Researcher: This site on the Bacteroidota ubiquinone biosynthesis protein COQ4 mixes aromatic and aliphatic side chains with acids, lysines and histidines. A binder has to cover the greasy parts while leaving the polar groups with partners. The starting design is an 87-residue minibinder.

Target: MYKRIIDLRSRLLVYLTHHLALPVLRIIRKPQVFPYSKKQLLHFPPGTLGRDLVEMLEQNEFELLTHYAKHDMKHIILGYPTTDEGEVSLQAFMLGNRHLSFPVISTILYGIATMPEYWKAFYKAYRRGRKSATISHWQWFEIVHQPTHLLRQNLQNK

Starting binder: SSLRDRIRKRLPSLGPAHLFSGYLALLAFKLSKPPFGYTPEEQRELGDRLSEALVEFVRNGKDFSPFDDFSDEELEVFAMVFFSSAD

The predicted pose of the binder on its target:
């Protein structure tokens, strides 16, 4: 392998990583930690986002990670599966939904480069995000008490 | 259950797209302002160790053992950098 090409690739990766470091700095400085346990969520009324969250976690034998709960809730609200192409589609939706962040960009670039069979699905998810209400500013830790179907209706409300 | 146990059980469920994005987040962590009282050198070294553990995890069929030698504090940093970056 060419040493000069490896060196340039490494410098480019470091440069791109530094440019995209802003979300990591925000997370490190004051992380938002999900305030509910699985036990508390199991007591939520059926059909609420919080109850759907813990049921999804148990059905898939996942553990609740408080640093990842918002992402898990996005899967529930948006309906994208936890498959690799579903994760890329979720981030394509978020890009169309006017949310620009390090994970949005990096995940989409990975999907474009490695999953050409799903490009149409990614574009469709992007378009759906453009047509949907902006969700990045939702109070994600407060809406856990609301019925999932009402939240999905709000997604369609411009 | 402990944070270590929760990470051990959740990390294998992640596909290549998340693993790639999280790996880049660990590289960005090495270049960011030091958190939680770390010096820049300590943070770079922790980021190197976490990145190497993640690569080994992937290469070994998603075996968690490369993370066994991290403290609970170091795994909290991993969770904040790797999992919160998926938001």
């Amino acid at each position: 392998m060419y040493k000069r090409i490896i060196d340039l690739r490494s410098r480019l990766l470091v440069y791109l990583t530094h440019h995209l470091a802003l979300p990591v700095l925000r997370i490190i400085r004051k992380p938002q930690v999900f305030p509910y346990s699985k036990k508390q969520l199991l007591h939520f009324p059926p059909g609420t986002l919080g109850r759907d969250l813990v049921e999804m976690l148990e059905q898939n034998e996942f553990e609740l990670l408080t640093h990842y709960a918002k992402h898990d809730m996005k899967h529930i609200i948006l309906g994208y599966p936890t498959t690799d192409e579903g994760e890329v589609s979720l981030q394509a939706f978020m890009l169309g939904n006017r949310h620009l962040s390090f994970p949005v960009i990096s995940t989409i670039l990975y999907g474009i480069a490695t999953m050409p069979e799903y490009w149409k699905a990614f574009y469709k998810a992007y378009r759906r995000g453009r047509k949907s209400a902006t969700i990045s500013h939702w109070q994600w830790f407060e809406i856990v008490h609301q019925p999932t179907h009402l939240l999905r209706q709000n997604l369609q409300n411009k | 259950s402990s944070l270590r146990d929760r990470i051990r059980k959740r990390l294998p469920s992640l596909g290549p797209a998340h693993l790639f994005s999280g790996y880049l987040a660990l590289l960005a962590f090495k270049l960011s302002k030091p958190p939680f009282g770390y010096t820049p050198e300590e943070q770079r070294e922790l980021g190197d160790r976490l990145s190497e553990a993640l690569v080994e995890f992937v290469r070994n069929g998603k075996d968690f053992s490369p993370f066994d030698d991290f403290s609970d504090e170091e795994l909290e940093v991993f969770a904040m950098v790797f999992f919160s970056s998926a938001d």

Modeller: None of these binders has been made or tested; structures and binding effects alike are predictions. Each mutant is built on and compared with the reference, the best design so far, and its substitutions carry forward only if it improves on it.

Researcher: The binder's Ser1, in a loop, only grazes target Glu63. Does S1A favour or disfavour binding?

Modeller: Neither, by prediction. Ala1 has no stable contact, and binder Leu27 loses target Leu13. The serine probably contributes little.

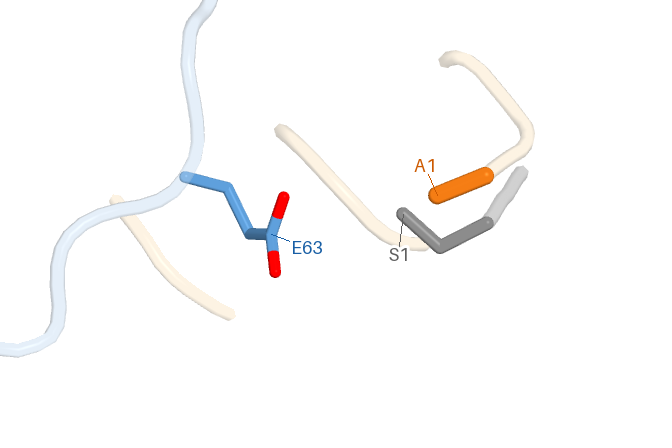
S1A beside target Glu63, with the old side chain in gray, the new one in orange and target residues in blue. Dashes in these pictures mark polar contacts in a single prediction; the description keeps to bonds found in a majority of the models.

Researcher: Leu27, in binder helix 2, rests on target Leu13. Is L27F an improvement over the reference?

Modeller: No, it is predicted to be on par. Phe27 finds no lasting partner and the pose shifts. Binder Ala86 loses target Tyr68 and its backbone hydrogen bonds, while binder Asp87 gains a salt bridge to target Lys70, which may compensate.

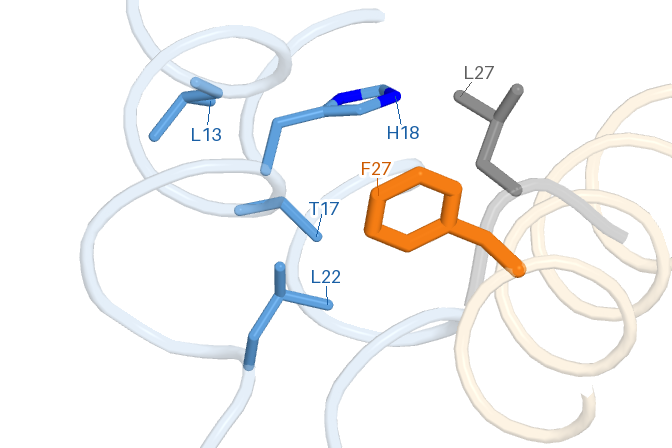
L27F with target Leu13, Thr17, His18 and Leu22.

Researcher: In binder helix 5, Ser84 hydrogen-bonds to the backbone of target His67. Its neighbour Ala86 lies against target Tyr68 and His71, with backbone hydrogen bonds to His71 and Gln91. Does S84G/A86S reduce binding?

Modeller: No, predicted binding holds, though both new residues merely brush the target. Binder Phe20 replaces Leu27 on target Leu13, and binder Pro35 leaves target Ile28. The contacts don't explain this tolerance.

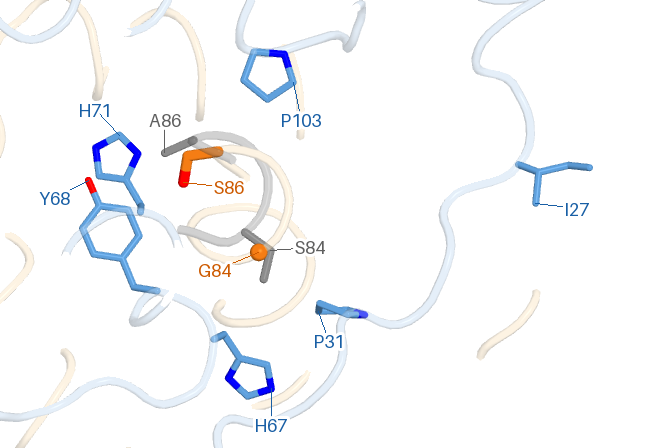
S84G/A86S with target Pro31, His67, Tyr68 and His71.

Researcher: Leu24, in binder helix 2, touches target Phe102. Does L24F weaken or strengthen the grip?

Modeller: Neither, the modelled grip is essentially unchanged. The ring keeps Phe102 and adds target Leu8, perhaps offset by small contact losses at binder Arg10 and Asp87.

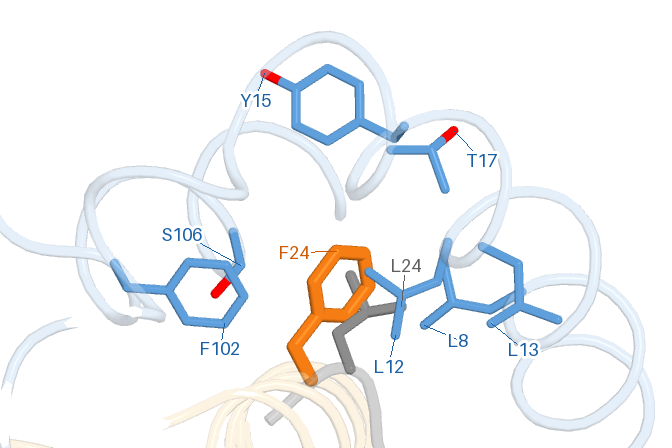
L24F among target residues including Leu8 and Phe102.

Researcher: Binder Ala86 still has its contacts with target Tyr68, His71 and Gln91. Comment on whether A86M favours or disfavours binding.

Modeller: It favours binding in the prediction and becomes the reference. Met86 keeps the Tyr68 packing and the backbone bond to His71. A longer, flexible nonpolar chain may cover the tyrosine better, but the contacts don't establish that: the His71 packing and Gln91 bond go, and binder Met80 leaves target His67.

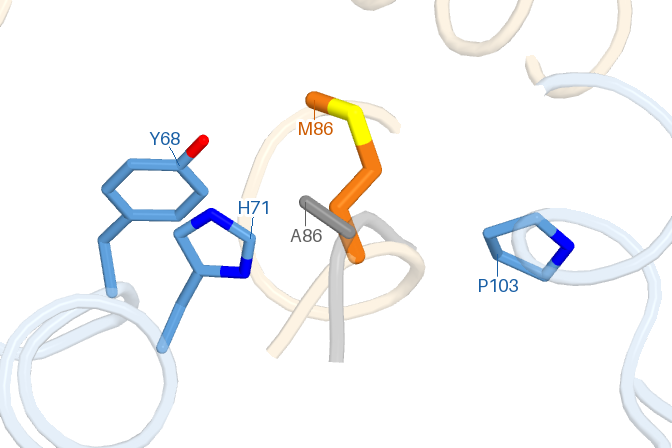
A86M with target Tyr68, His71 and Pro103.

Researcher: Ala17, in binder helix 2, touches target Tyr110 and makes a backbone hydrogen bond to target Asp84. Is A17H an improvement?

Modeller: No, it is a large predicted step backward. His17 meets target Asp84, Glu87, Thr107 and Tyr110, but the hydrogen bond disappears and binder Pro16 loses Asp84. The bulky ring probably holds the backbone away from that acid.

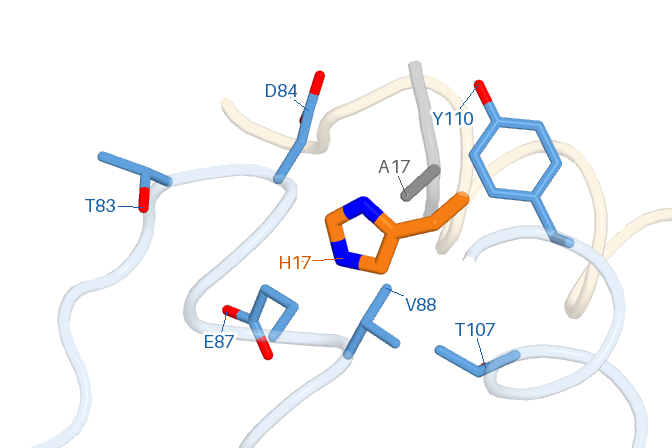
A17H with target Asp84, Glu87, Thr107 and Tyr110.

Researcher: Arg10, in binder helix 1, lies across target Phe62, Leu65 and Tyr68 and forms a salt bridge with Asp72. Does R10D reduce binding?

Modeller: Yes, predicted binding falls sharply. The pose is too uncertain to read contacts from. Aspartate presumably lacks the length to cover those hydrophobic residues, and it would bring negative charge toward the target's Asp72.

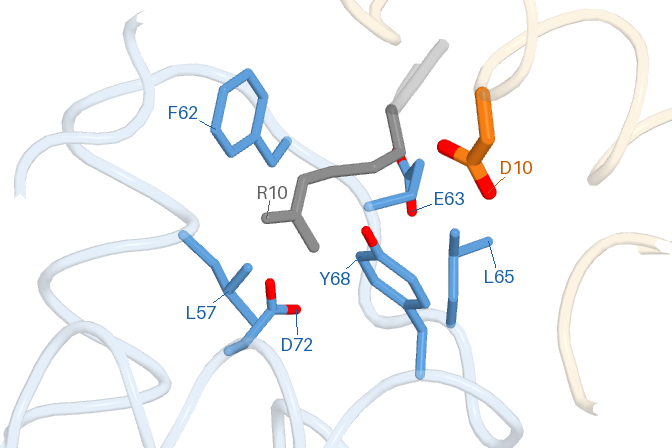
R10D with target Phe62, Leu65, Tyr68 and Asp72.

Researcher: In the reference, Ala28 of binder helix 2 skims target Thr17, Ala21 and Leu25. Does A28V weaken or strengthen the grip?

Modeller: Neither, the computed grip is about the same. Val28 settles against target Phe102, possibly exchanging one modest nonpolar contribution for another.

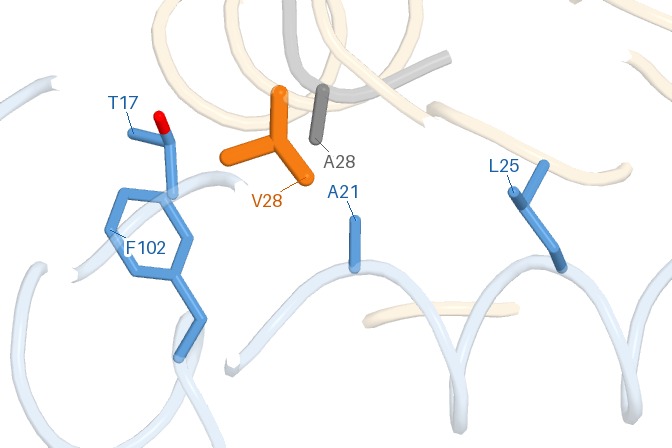
A28V with target Thr17, Ala21, Leu25 and Phe102.

Researcher: In binder helix 5, Glu76 hydrogen-bonds to target His67, while Met86 touches target Tyr68 and bonds to His71 through its backbone. Does E76S/M86F favour or disfavour binding?

Modeller: It is predicted to do neither. Ser76 has no stable contact, while Phe86 keeps methionine's contacts and adds packing against target His71 and Pro103. Gain and loss may cancel, but the pair doesn't separate their effects.

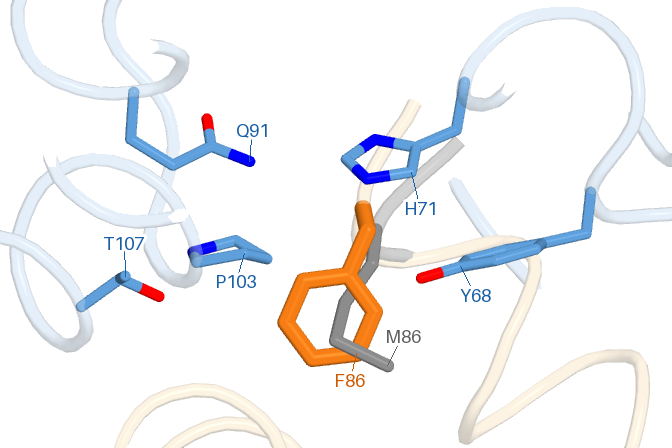
M86F with target Tyr68, His71 and Pro103.

Researcher: Ser13, in binder helix 1, sits against target Phe62. Is S13F an improvement?

Modeller: No, it is a predicted step backward. Phe13 still touches Phe62, but binder Lys9 loses its salt bridge to target Glu63, and binder Leu14 and His18 lose packing. The larger ring may unsettle its neighbours.

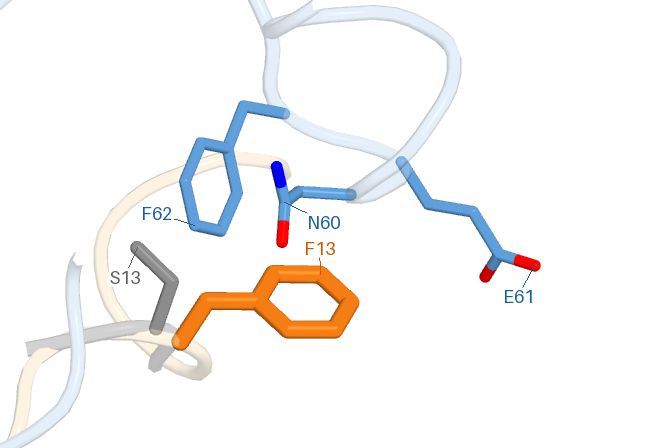
S13F with target Asn60, Glu61 and Phe62.

Researcher: Pro16, in binder helix 2, contacts target Asp84 and Tyr110. Does P16K reduce binding?

Modeller: No, binding is expected to hold. Lys16 keeps Tyr110 and makes a backbone hydrogen bond to Asp84, plausibly using the amide hydrogen that proline lacks. Binder Asp87 loses its bond to target His71, which may offset that.

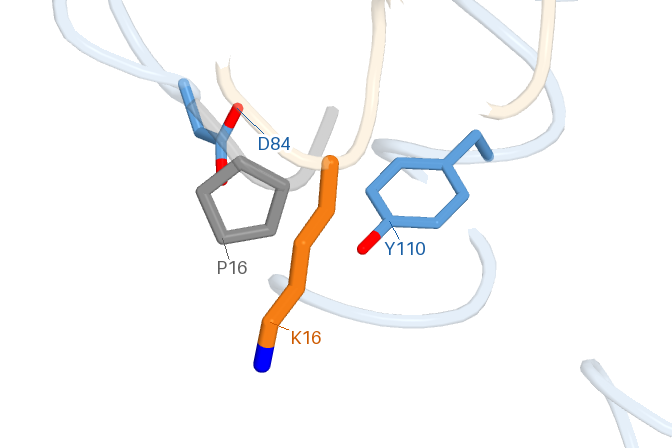
P16K with target Asp84 and Tyr110.

Researcher: Phe36, in a binder loop, leans on target Lys30. Does F36P weaken or strengthen the grip?

Modeller: Neither, in the prediction. Pro36 makes no persistent contact, which suggests that the ring's contact is dispensable.

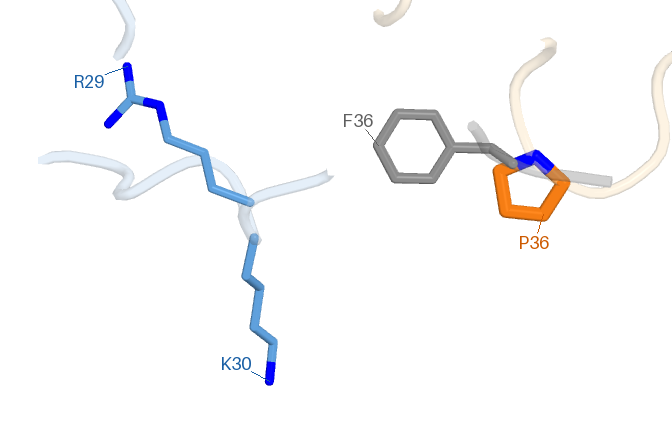
F36P with target Arg29 and Lys30.

Researcher: Arg6, in binder helix 1, rests against target Glu63. Comment on whether R6F favours or disfavours binding.

Modeller: It is predicted to disfavour binding. Phe6 spreads over target Glu63, Leu64, Leu65 and Tyr68, but binder Leu14 loses Tyr68, and binder His18 loses target His71 and Glu87. The ring may gain its local packing at the expense of the wider fit.

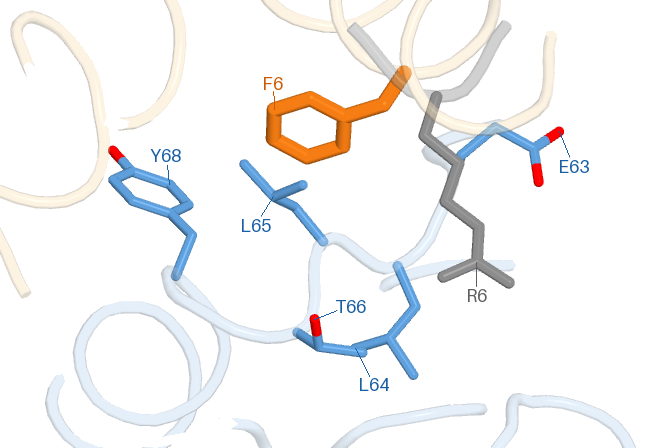
R6F with target Glu63, Leu64, Leu65 and Tyr68.

Researcher: In binder helix 5, Phe83 covers target Leu65 and Tyr68, and Met86 engages target Tyr68 and His71. Is F83Y/M86F an improvement?

Modeller: No, it is a step backward in modelled binding. Both positions keep their packing partners, but Phe86 lacks the backbone bond to His71, and binder Asp87 trades target Lys70 and His71 for His99. Since Phe86 is tolerated alongside E76S, I suspect the new hydroxyl in nonpolar surroundings, though neither substitution is isolated.

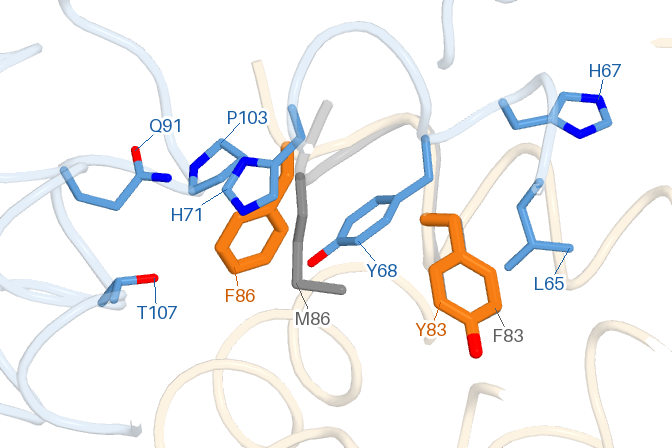
F83Y/M86F with target Leu65, His67, Tyr68 and His71.

Researcher: Back at binder Arg6, which touches target Glu63, does R6A reduce binding?

Modeller: No, it increases predicted binding, so the reference now carries R6A/A86M. Ala6 fits against target Glu63 and Leu65. The gain comes despite binder Asp5 nearing the like-charged Glu63 and binder Leu14 losing target Tyr68. With phenylalanine worse than arginine and alanine better, a small side chain probably lets helix 1 seat more comfortably.

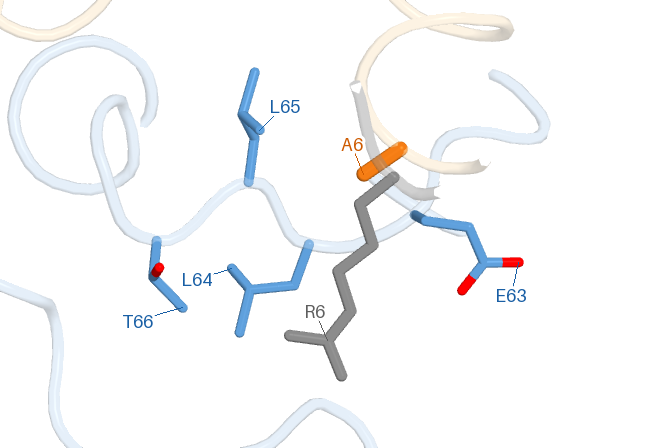
R6A with target Glu63, Leu64, Leu65 and Thr66.

Researcher: Tyr23, in binder helix 2, has no regular partner on the target. Does Y23R weaken or strengthen the grip?

Modeller: Neither, the predicted grip is essentially unchanged. Arg23 finds no partner either, so the position probably lies outside the working interface.

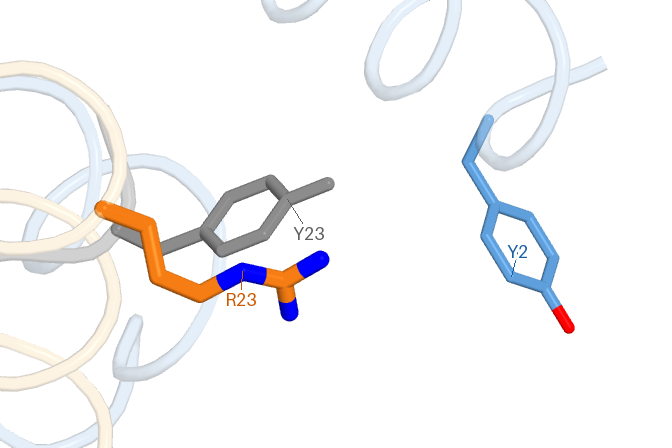
Y23R with target Tyr2.

Researcher: His18, in binder helix 2, both packs against target Tyr68 and hydrogen-bonds to it. Binder Met86 now shows just its backbone bond to target His71. Does H18R/M86A favour or disfavour binding?

Modeller: It favours binding in the prediction and becomes the reference. Arg18 keeps the Tyr68 hydrogen bond, while the restored Ala86 touches target Tyr68 and His71 and bonds through its backbone to His71 and Gln91. Binder Ala17, Ala25 and Phe83 gain packing on target Asp84, Phe102 and His67, respectively. Methionine beats alanine in the starting background, so the best size at 86 may depend on its neighbours, but neither substitution can take the credit alone.

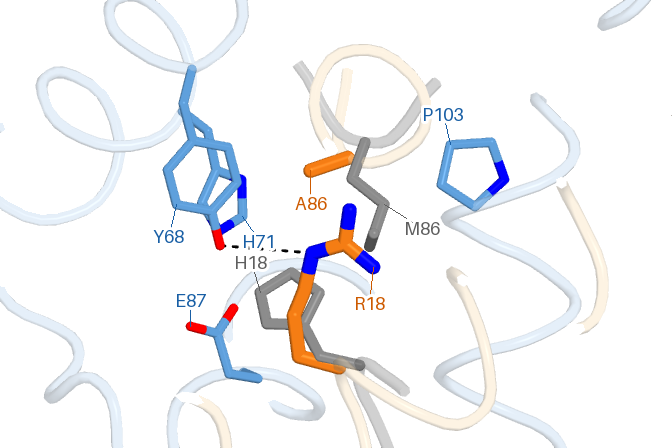
H18R/M86A with target Tyr68, His71, Glu87 and Pro103.

Researcher: Which design is best overall?

Modeller: That one, with far better predicted binding than the start and a confidently modelled interface. Position 86 is back to alanine, so the net change is R6A/H18R.

Final binder: SSLRDAIRKRLPSLGPARLFSGYLALLAFKLSKPPFGYTPEEQRELGDRLSEALVEFVRNGKDFSPFDDFSDEELEVFAMVFFSSAD

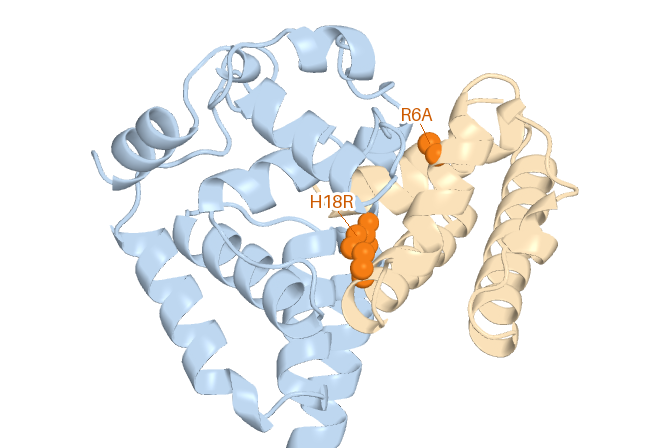
The whole final complex, with the target in pale blue, the binder in pale orange and the R6A/H18R side chains as orange spheres.

Researcher: What does this target want from a binder?

Modeller: The predictions favour binder helices 1, 2 and 5 converging on target Tyr68. On helix 1, they favour a small residue at 6 and arginine at 10, whose long chain covers target Phe62, Leu65 and Tyr68 while its charge pairs with Asp72. Binder Lys9 pairs with target Glu63, and Ser13 suits the space beside target Phe62.

On helix 2, they favour alanine at 17, with its backbone bonded to target Asp84, and a hydrogen-bonding side chain at 18, best as arginine together with Ala86. Nonpolar binder Phe20 covers target Tyr110, and binder Leu24 and Ala25 cover target Phe102. On helix 5, the best design keeps Phe83 over target Leu65 and Tyr68, and the backbone at 86 bonded to target His71 and Gln91.

Binder positions 1, 16, 23, 24, 27, 28 and 36 accept the substitutions tried without predicted gain. The predictions warn against an acid at 10, bulky rings at 6, 13 and 17, and the F83Y/M86F pair. Here a larger side chain can touch more of the target and still lower predicted binding.